# Shaping a nanobody against an Atopostipes ribonuclease inhibitor

The target is a ribonuclease inhibitor from Atopostipes: MKIMVIDGDFMVTKDLMYAHLNRVFSFPKYFGSNLDALWDVLNESSEPTVVEFTHVNAVIEHLGKYGEKLVSIFHQLDEENEFYTVNFYPGEIKANK

The starting nanobody (VHH) is: QVQLQESGGGLVQAGGSLRLSCAASGSIFDINAMGWYRQAPGKQRELVAAIMKKGATSYANSVKGRFTISRDNAANTVYLQMNSLKPEDTAVYYCNVVARLRYELARDYWGQGTQVTVSS

Modelled complex:
């Protein structure tokens, strides 16, 4: 069973978010680096997978509405795909604004 | 801590059946997944079967239709019913549990392994 750790602290821009996700999930070469493509590649496998989504508050702080859409995709993945379990971790309170 | 107690291995003739059990104990907050791996001499460890928290099951192609994974949630126990056993099923079988302790990330826990030997 796979354990995938993704970290909102690394998701400072959209490009860095997709680079981080690609590094963790090893997406295929044709990955188009958009949210619809992300949903499709995450659902291509039936391999049992546990996702640890850490520092969730950081991705929302960095990316605003786009970060909220990413978090919603992982909530939908957890809800709709039985081969995934996603755990969400808000993260520590940051002193930096 | 999480401790895994495996049982049910042994020697069986081809065509026979065995049932493996693995009980997880300790300060477990949540079990995300449970499963069985096997490793034959000179081969890589391979996933045999897994059962996710929500009940989805996954099987290696070589065991589909012969093996059935199940769990007892109240006992934190996973079972592998192995029917129509073949000599190529001979391996050490390892329980694998992906679990969270309270306030911690999920991690892998592994059993000590139990030998399954299928004679022709």
């Amino acid at each position: 069973m796979k354990i995938m750790v993704i970290d909102g602290d690394f998701m400072v821009t959209k490009d860095l978010m997709y680079a981080h996700l690609n590094r963790v999930f090893s997406f295929p070469k044709y990955f188009g680096s958009n949210l619809d493509a992300l949903w499709d590649v995450l659902n291509e496998s039936s391999e049992p997978t546990v996702v640890e989504f850490t520092h969730v508050n950081a991705v929302i702080e960095h990316l605003g509405k786009y970060g909220e859409k990413l978090v919603s995709i992982f909530h939908q993945l957890d809800e709709e795909n039985e081969f995934y379990t996603v755990n969400f971790y808000p993260g520590e309170i940051k002193a930096n604004k | 801590q999480v401790q895994l107690q495996e049982s049910g291995g042994g020697l069986v003739q081809a065509g026979g059946s065995l049932r493996l059990s693995c009980a997880a104990s300790g300060s477990i907050f949540d079990i995300n997944a449970m499963g069985w791996y096997r490793q034959a001499p000179g081969k890589q460890r391979e996933l045999v079967a897994a059962i996710m928290k929500k009940g989805a099951t996954s099987y290696a192609n070589s065991v589909k239709g012969r093996f059935t994974i199940s769990r007892d949630n109240a006992a934190n126990t996973v079972y592998l019913q192995m029917n129509s056993l073949k000599p190529e099923d001979t391996a050490v079988y390892y329980c694998n549990v992906v679990a969270r302790l309270r306030y911690e990330l999920a991690r892998d826990y592994w059993g000590q392994g139990t030998q399954v030997t299928v004679s022709s």

Residues are numbered sequentially along each chain, not by an antibody scheme. The structures are computed, and every effect on binding comes from a calculation on the interface rather than a measurement.

The site centers on target strands carrying hydrophobic Met1, Ile3 and Val50, along with Glu52, Thr85, Asn87 and Tyr89. Loop residues Pro48, Glu82 and Phe83 and helical Asp78 extend it. The nanobody's CDR1 meets Val50, Thr85 and Asn87, while CDR2 covers the loops and forms a salt bridge from its Lys54 to Asp78. CDR3 stretches from Met1 to Tyr89, and framework Tyr37 hydrogen-bonds to the Met1 backbone.

## Trial 1

N96S, in CDR3, is favored by the calculation and gives the new working design. The binder's Asn96 rests against target Met1, whereas the shorter serine hardly reaches it. Less contact helps here, perhaps because the target's N-terminal residue needs room.

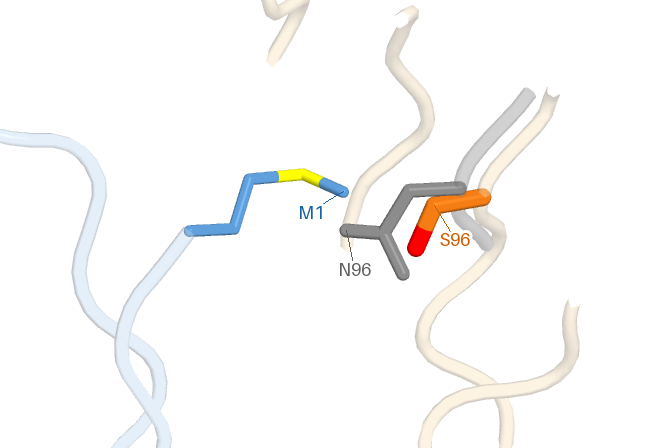
N96S beside target Met1, with the old side chain in gray, the new one in orange and the target in blue. The close-ups each come from a single predicted structure, whose polar contacts are dashed; the text counts only contacts that most of the models share.

## Trial 2

With A50L, in CDR2, predicted binding is much weaker, so alanine stays. Its methyl group sits against target Met1 and Pro48, and the leucine variant cannot be placed reliably on the target. The space is probably too tight for a larger, branched side chain.

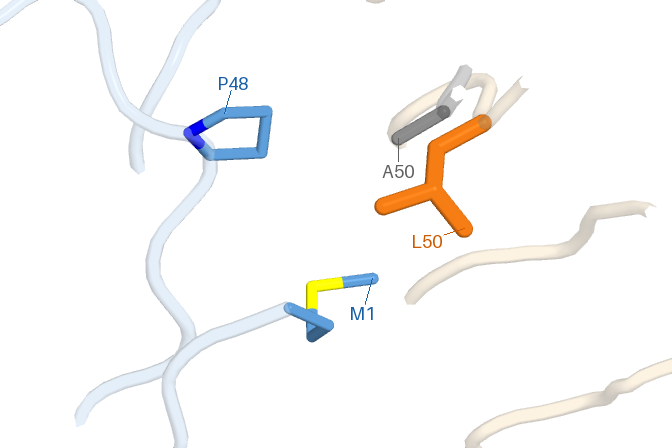
A50L with target Met1 and Pro48.

## Trial 3

S96W makes the modelled interface deteriorate sharply and is dropped. Tryptophan does contact target Met1, but binder Tyr37 loses its hydrogen bond to that residue, and binder Ala50 parts from Met1 and Pro48. The indole appears to gain its contact by prying its neighbors off the target.

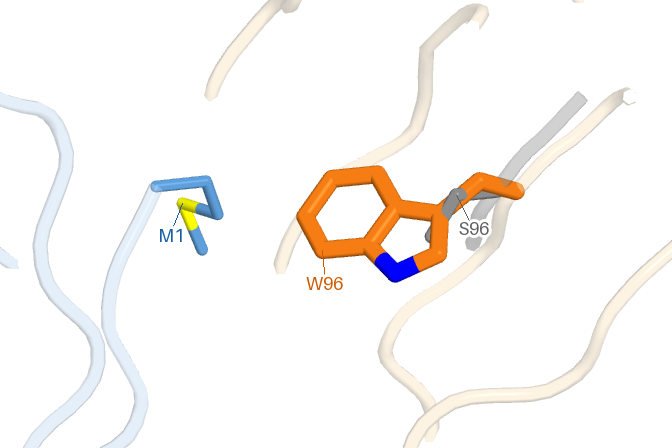
S96W next to target Met1.

## Trial 4

M52A, in CDR2, strengthens predicted binding and is kept. Methionine touches target Pro48, Phe83 and Tyr84, while alanine retains only Pro48. Elsewhere, binder Leu47 reaches target Glu47, Leu105 reaches target Val5, and Ser58 trades target Pro48 for a hydrogen bond to the Ser46 backbone. Binder Asn32 gives up its Thr85 packing and Asn87 hydrogen bond. Removing bulk may let the whole nanobody settle differently.

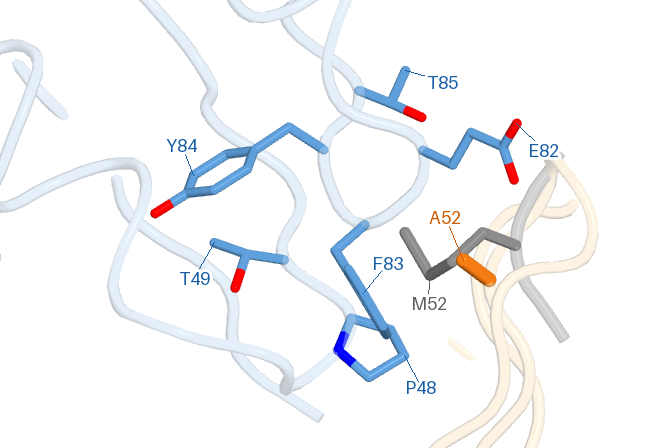
M52A among target Pro48, Thr49 and Glu82 through Thr85.

## Trial 5

V98I, in CDR3, leaves predicted binding essentially unchanged, and the working design keeps valine. Both branched side chains lie against target Met1, Ile3 and Val50, so the added carbon finds no new partner. Binder Leu105 slips away from target Val5.

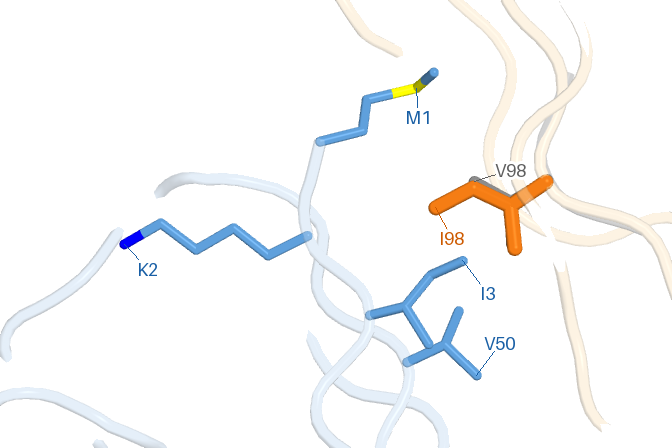
V98I against target Met1, Lys2, Ile3 and Val50.

## Trial 6

The calculation is indifferent to N32Q+A56G, and the pair is not adopted. In CDR1, the longer amide stays on target Val50 and moves its hydrogen bond from Thr85 to Asn87. In CDR2, glycine exchanges packing on target Glu82 and Phe83 for a backbone-to-backbone hydrogen bond with Glu82. Binder Ala52 gains Phe83, but Ser58 loses its bond to target Ser46 and Leu105 leaves target Val5 and Thr54. Gains and losses may simply cancel.

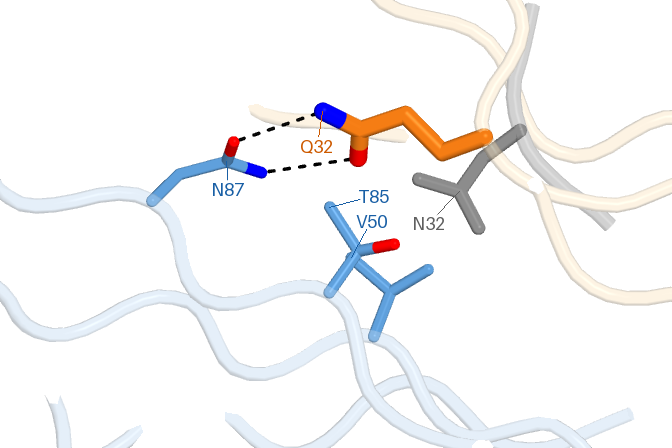
N32Q with target Val50, Thr85 and Asn87.

## Trial 7

T57A makes no appreciable difference to the modelled interface, so threonine remains. Either residue at this CDR2 position only grazes target Phe83. The hydrogen bond from binder Ser58 to target Ser46 disappears, apparently at little cost.

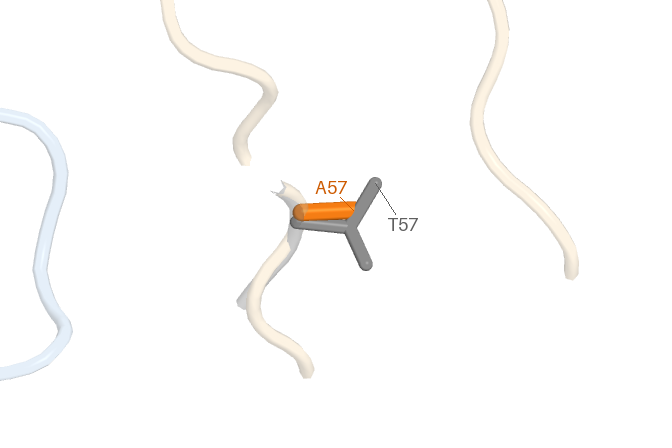
T57A, with no target residue near enough to draw.

## Trial 8

A33L+V97D is strongly disfavored by the calculation and is discarded. Beforehand, Ala33 in CDR1 lies against target Met1, and Val97 in CDR3 scarcely meets it. The variant has no dependable bound arrangement. Leucine could crowd Met1, or aspartate could put a charge in a hydrophobic environment, but their effects cannot be separated.

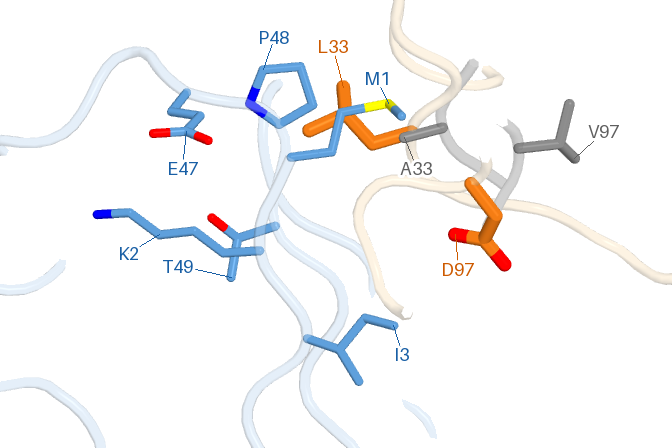
A33L+V97D laid onto the earlier design's pose, with target Met1 through Ile3 and Glu47 through Thr49.

## Trial 9

Predicted binding is weaker with S58E+R102Q, and neither mutation is kept. Binder Ser58 hydrogen-bonds to the target Ser46 backbone, whereas glutamate lies against target Pro48 and Glu47, bringing negative charges together. Binder Leu47 also loses Glu47, and Ala106 loses its backbone bond to target Glu52. Binder position 102 has no stable contact in either form, making repulsion a plausible, though unisolated, cause.

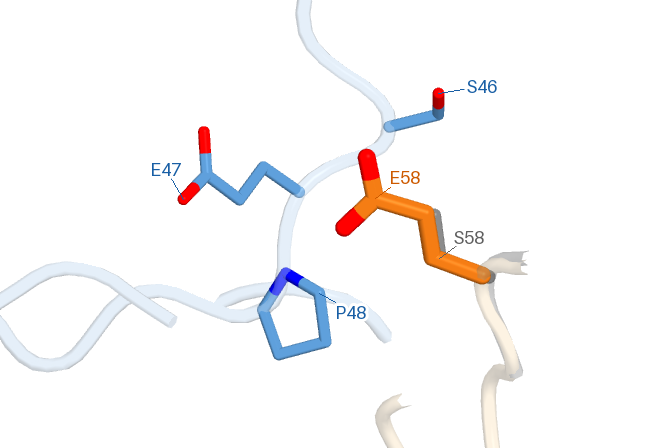
S58E near target Ser46, Glu47 and Pro48.

## Trial 10

The modelled interface deteriorates badly with N32W, so asparagine stays. Tryptophan spreads over target Val50, Thr85 and Asn87 but forfeits the hydrogen bond to Thr85. Since glutamine is tolerated in trial 6, this partly polar patch seems to suit a modest amide better than a broad ring.

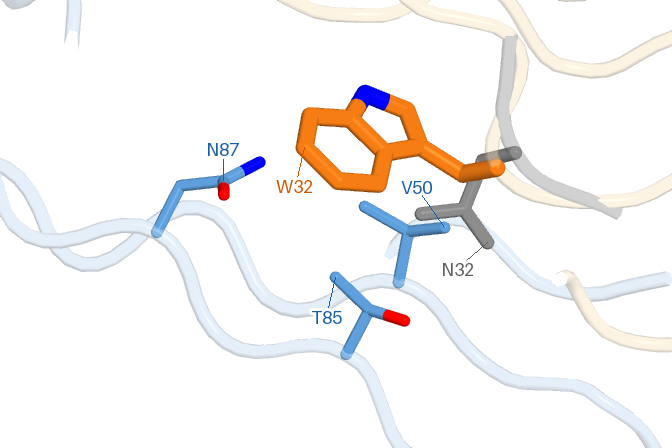
N32W over target Val50, Thr85 and Asn87.

## Trial 11

L105P, in CDR3, greatly weakens predicted binding and is rejected. Leucine spans target Val5, Glu52, Thr54, Tyr89 and Ile93, while proline reaches only Ile93. Neighboring binder Ala106 also stops packing against Glu52. Proline probably costs both hydrophobic coverage and the local shape of the loop.

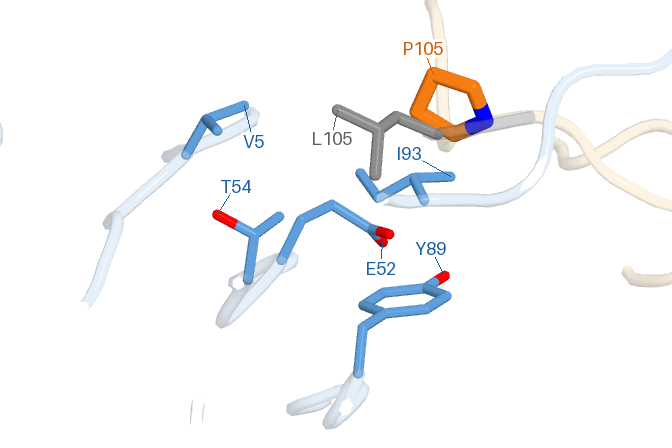
L105P with target Val5, Glu52, Thr54, Tyr89 and Ile93.

## Trial 12

R102P+D108Q improves the modelled interface, and both CDR3 mutations enter the working design. Position 102 still makes no lasting contact, and Gln108 merely brushes target Met1 and Ile3, much as aspartate brushes Ile3. Binder Ala52 gains target Phe83 and Ala106 gains Ile3, while binder Val98 leaves Met1. Direct contacts explain little here. Proline might steady the loop, or removing the charges might help.

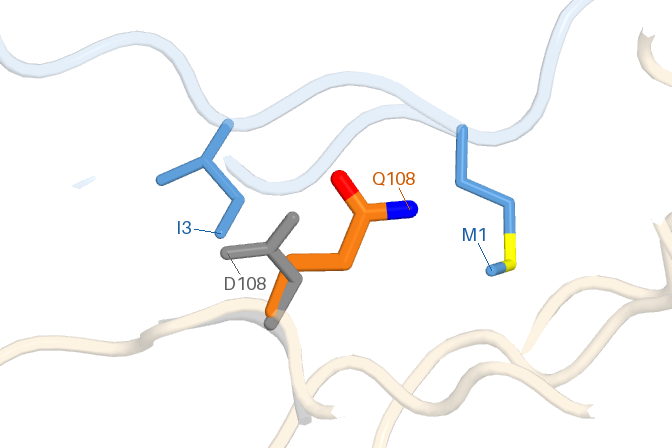
D108Q beside target Met1 and Ile3.

## Trial 13

K53S+A56G+T57A+V98I gives stronger predicted binding, and the whole set is carried forward. Ile98 now adds target Met1 and Lys2 to valine's contacts with Ile3 and Val50. Gly56 swaps side-chain packing for a backbone hydrogen bond with target Glu82, while binder positions 53 and 57 remain peripheral.

Binder Asn32 shifts its hydrogen bond from target Thr85 to Asn87 and packs against Thr85, and binder Arg100 also bonds to Asn87. The contacts of Leu47 with target Glu47 and Ser58 with target Ser46 are lost. A56G, T57A and V98I all appear in earlier neutral trials, so the gain may reflect their combination, K53S or the altered CDR3.

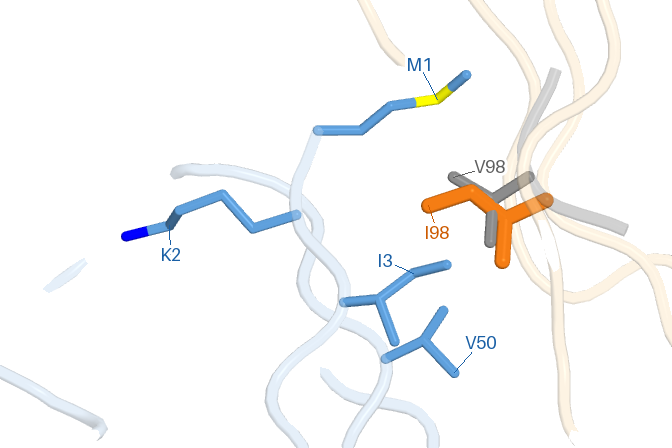
V98I with target Met1, Lys2, Ile3 and Val50.

## Trial 14

Y103R is neither favored nor disfavored, and tyrosine is retained. This CDR3 residue skims target Ile93, Lys94 and Ala95, while arginine makes a backbone hydrogen bond to target Asn96. A bond so near the target's C terminus may be too mobile to add much.

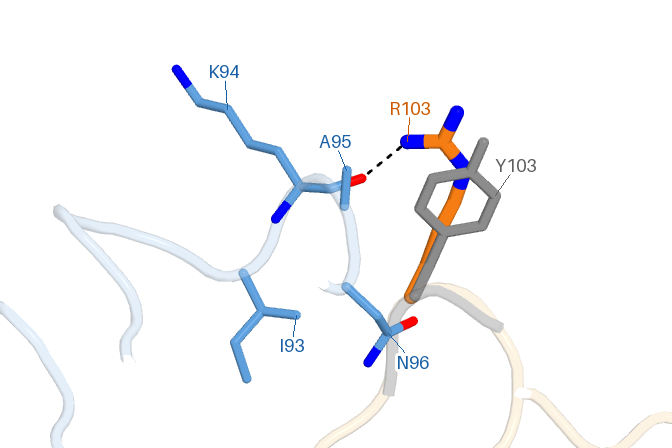
Y103R alongside target Ile93 through Asn96.

## Trial 15

With S96G+I98Q+E104G+L105M, predicted binding falls steeply, and the working design stands. Gln98 bonds to the target Lys2 backbone and keeps Met1 and Ile3, but abandons Val50. Met105 preserves leucine's partners, and both glycines remain marginal to the interface.

Binder Tyr37 and Gln108 gain packing on target Met1 and Ile3, respectively. However, Asn32, Ala52 and Gly56 lose their respective links to target Asn87, Phe83 and Glu82. A polar residue on the hydrophobic patch, a loop loosened by glycines, or both could be responsible.

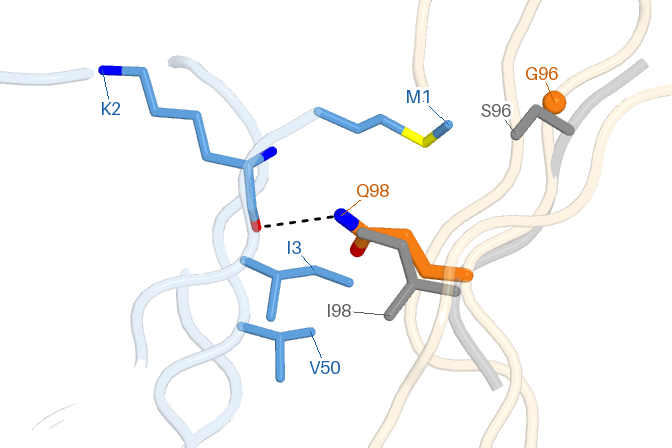
I98Q+S96G near target Met1, Lys2, Ile3 and Val50.

## Trial 16

The calculation disfavors S58N+I98T, which is set aside. Asn58 reaches further than serine, hydrogen-bonding to target Ser46 and touching Glu47. Thr98 holds only target Ile3, losing Met1, Lys2 and Val50. Binder Ala106 gains Ile3, but Asn32 loses its Thr85 packing and Asn87 bond. The smaller, more polar threonine probably covers the hydrophobic patch too poorly.

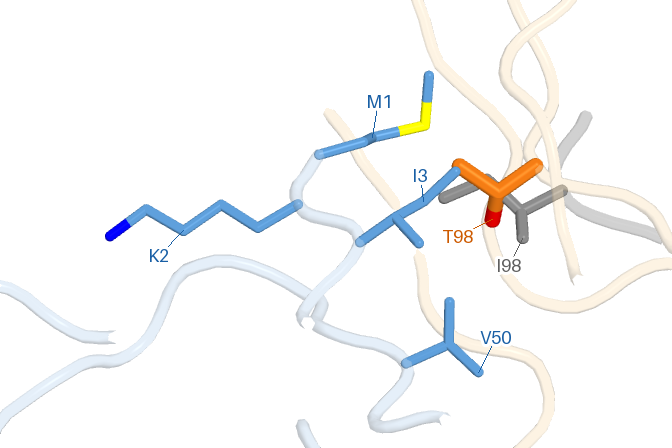
I98T facing target Met1, Lys2, Ile3 and Val50.

## Trial 17

Predicted binding holds level with S58N+Y103F, and the pair is not taken up. Asn58 again engages target Ser46 and Glu47, while Phe103, like tyrosine, only skims the target's tail. That S58N is tolerated here points to I98T as the likely liability in trial 16.

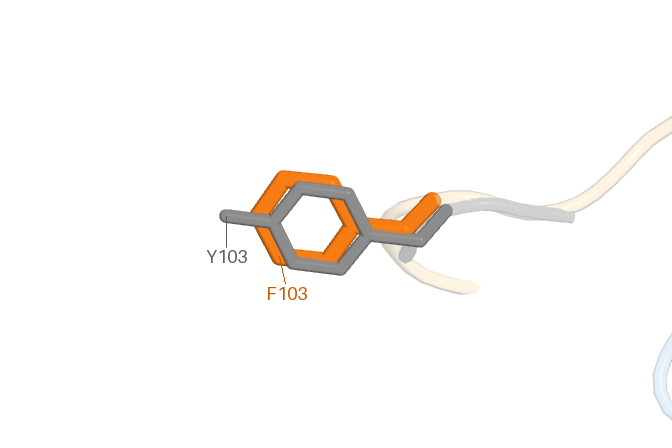
Y103F, with no target residue within drawing distance.

## Trial 18

A33T+A52V+G56R+L105E is heavily disfavored and is not retained. No trustworthy complex emerges, so only the old contacts offer clues. The mutations enlarge small binder residues near target Met1, Pro48, Phe83 and Glu82, and put a carboxylate where leucine meets target Glu52. Crowding and charge repulsion are both plausible.

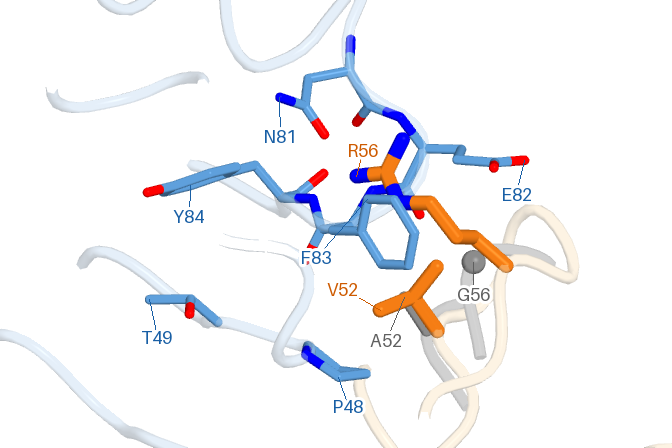
G56R+A52V laid onto the earlier design's pose, with target Pro48, Thr49 and Asn81 through Tyr84.

## Trial 19

L105F leaves the modelled interface about as good as before, and leucine stays. Phenylalanine keeps target Tyr89 and exchanges Glu52 and Ile93 for Thr54. This surface seems to accept large hydrophobic side chains of different shapes.

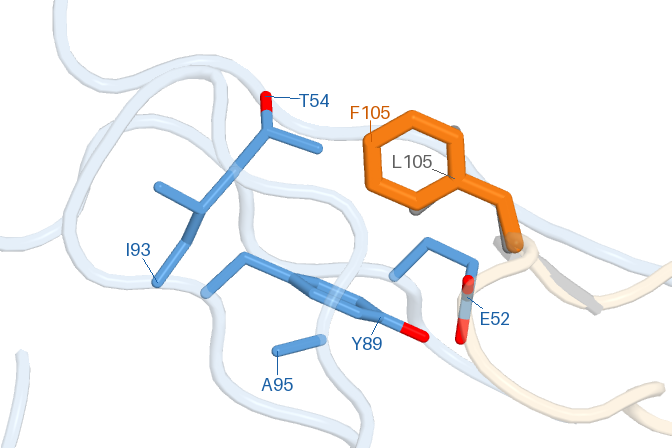
L105F among target Glu52, Thr54, Tyr89, Ile93 and Ala95.

## The resulting design

The best design is that of trial 13: QVQLQESGGGLVQAGGSLRLSCAASGSIFDINAMGWYRQAPGKQRELVAAIASKGGASYANSVKGRFTISRDNAANTVYLQMNSLKPEDTAVYYCSVIARLPYELARQYWGQGTQVTVSS

It carries M52A+K53S+A56G+T57A+N96S+V98I+R102P+D108Q. Its interface is modelled with confidence, and its predicted binding is far stronger than that of the starting nanobody.

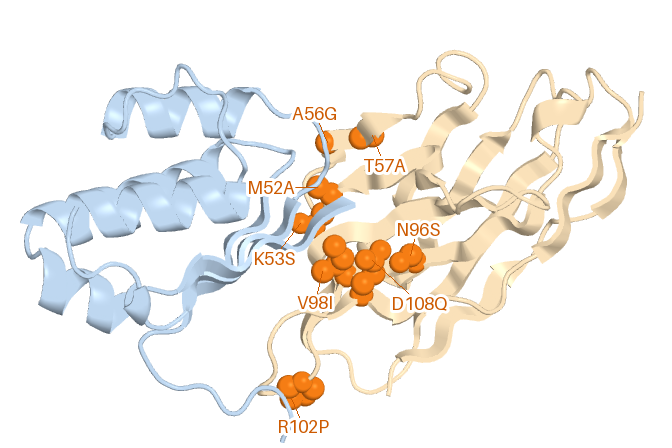
The final complex, with the target in pale blue, the binder in pale orange and side chains that differ from the start as orange spheres.

## What this target wants from a binder

The predictions favor small residues at binder positions 50, 52 and 96, around target Met1 and Pro48. Larger hydrophobic side chains suit position 98, with isoleucine covering target Met1, Ile3 and Val50, and position 105, with leucine or phenylalanine against target Tyr89.

Polar contacts complete the favored interface. An amide at binder position 32 bonds to target Asn87, Arg100 bonds to target Asn87 and Tyr89, and Lys54 pairs with target Asp78. Binder Tyr37 holds the Met1 backbone, while the backbones of Gly56 and Ala106 bond to target Glu82 and Glu52, respectively.

The calculation argues against bulk at binder positions 32, 50 and 96, and against proline at 105. Less certainly, since the evidence comes from combined mutations, it also disfavors enlarging binder Ala33, making position 98 polar, or placing an acidic residue at 58 beside target Glu47.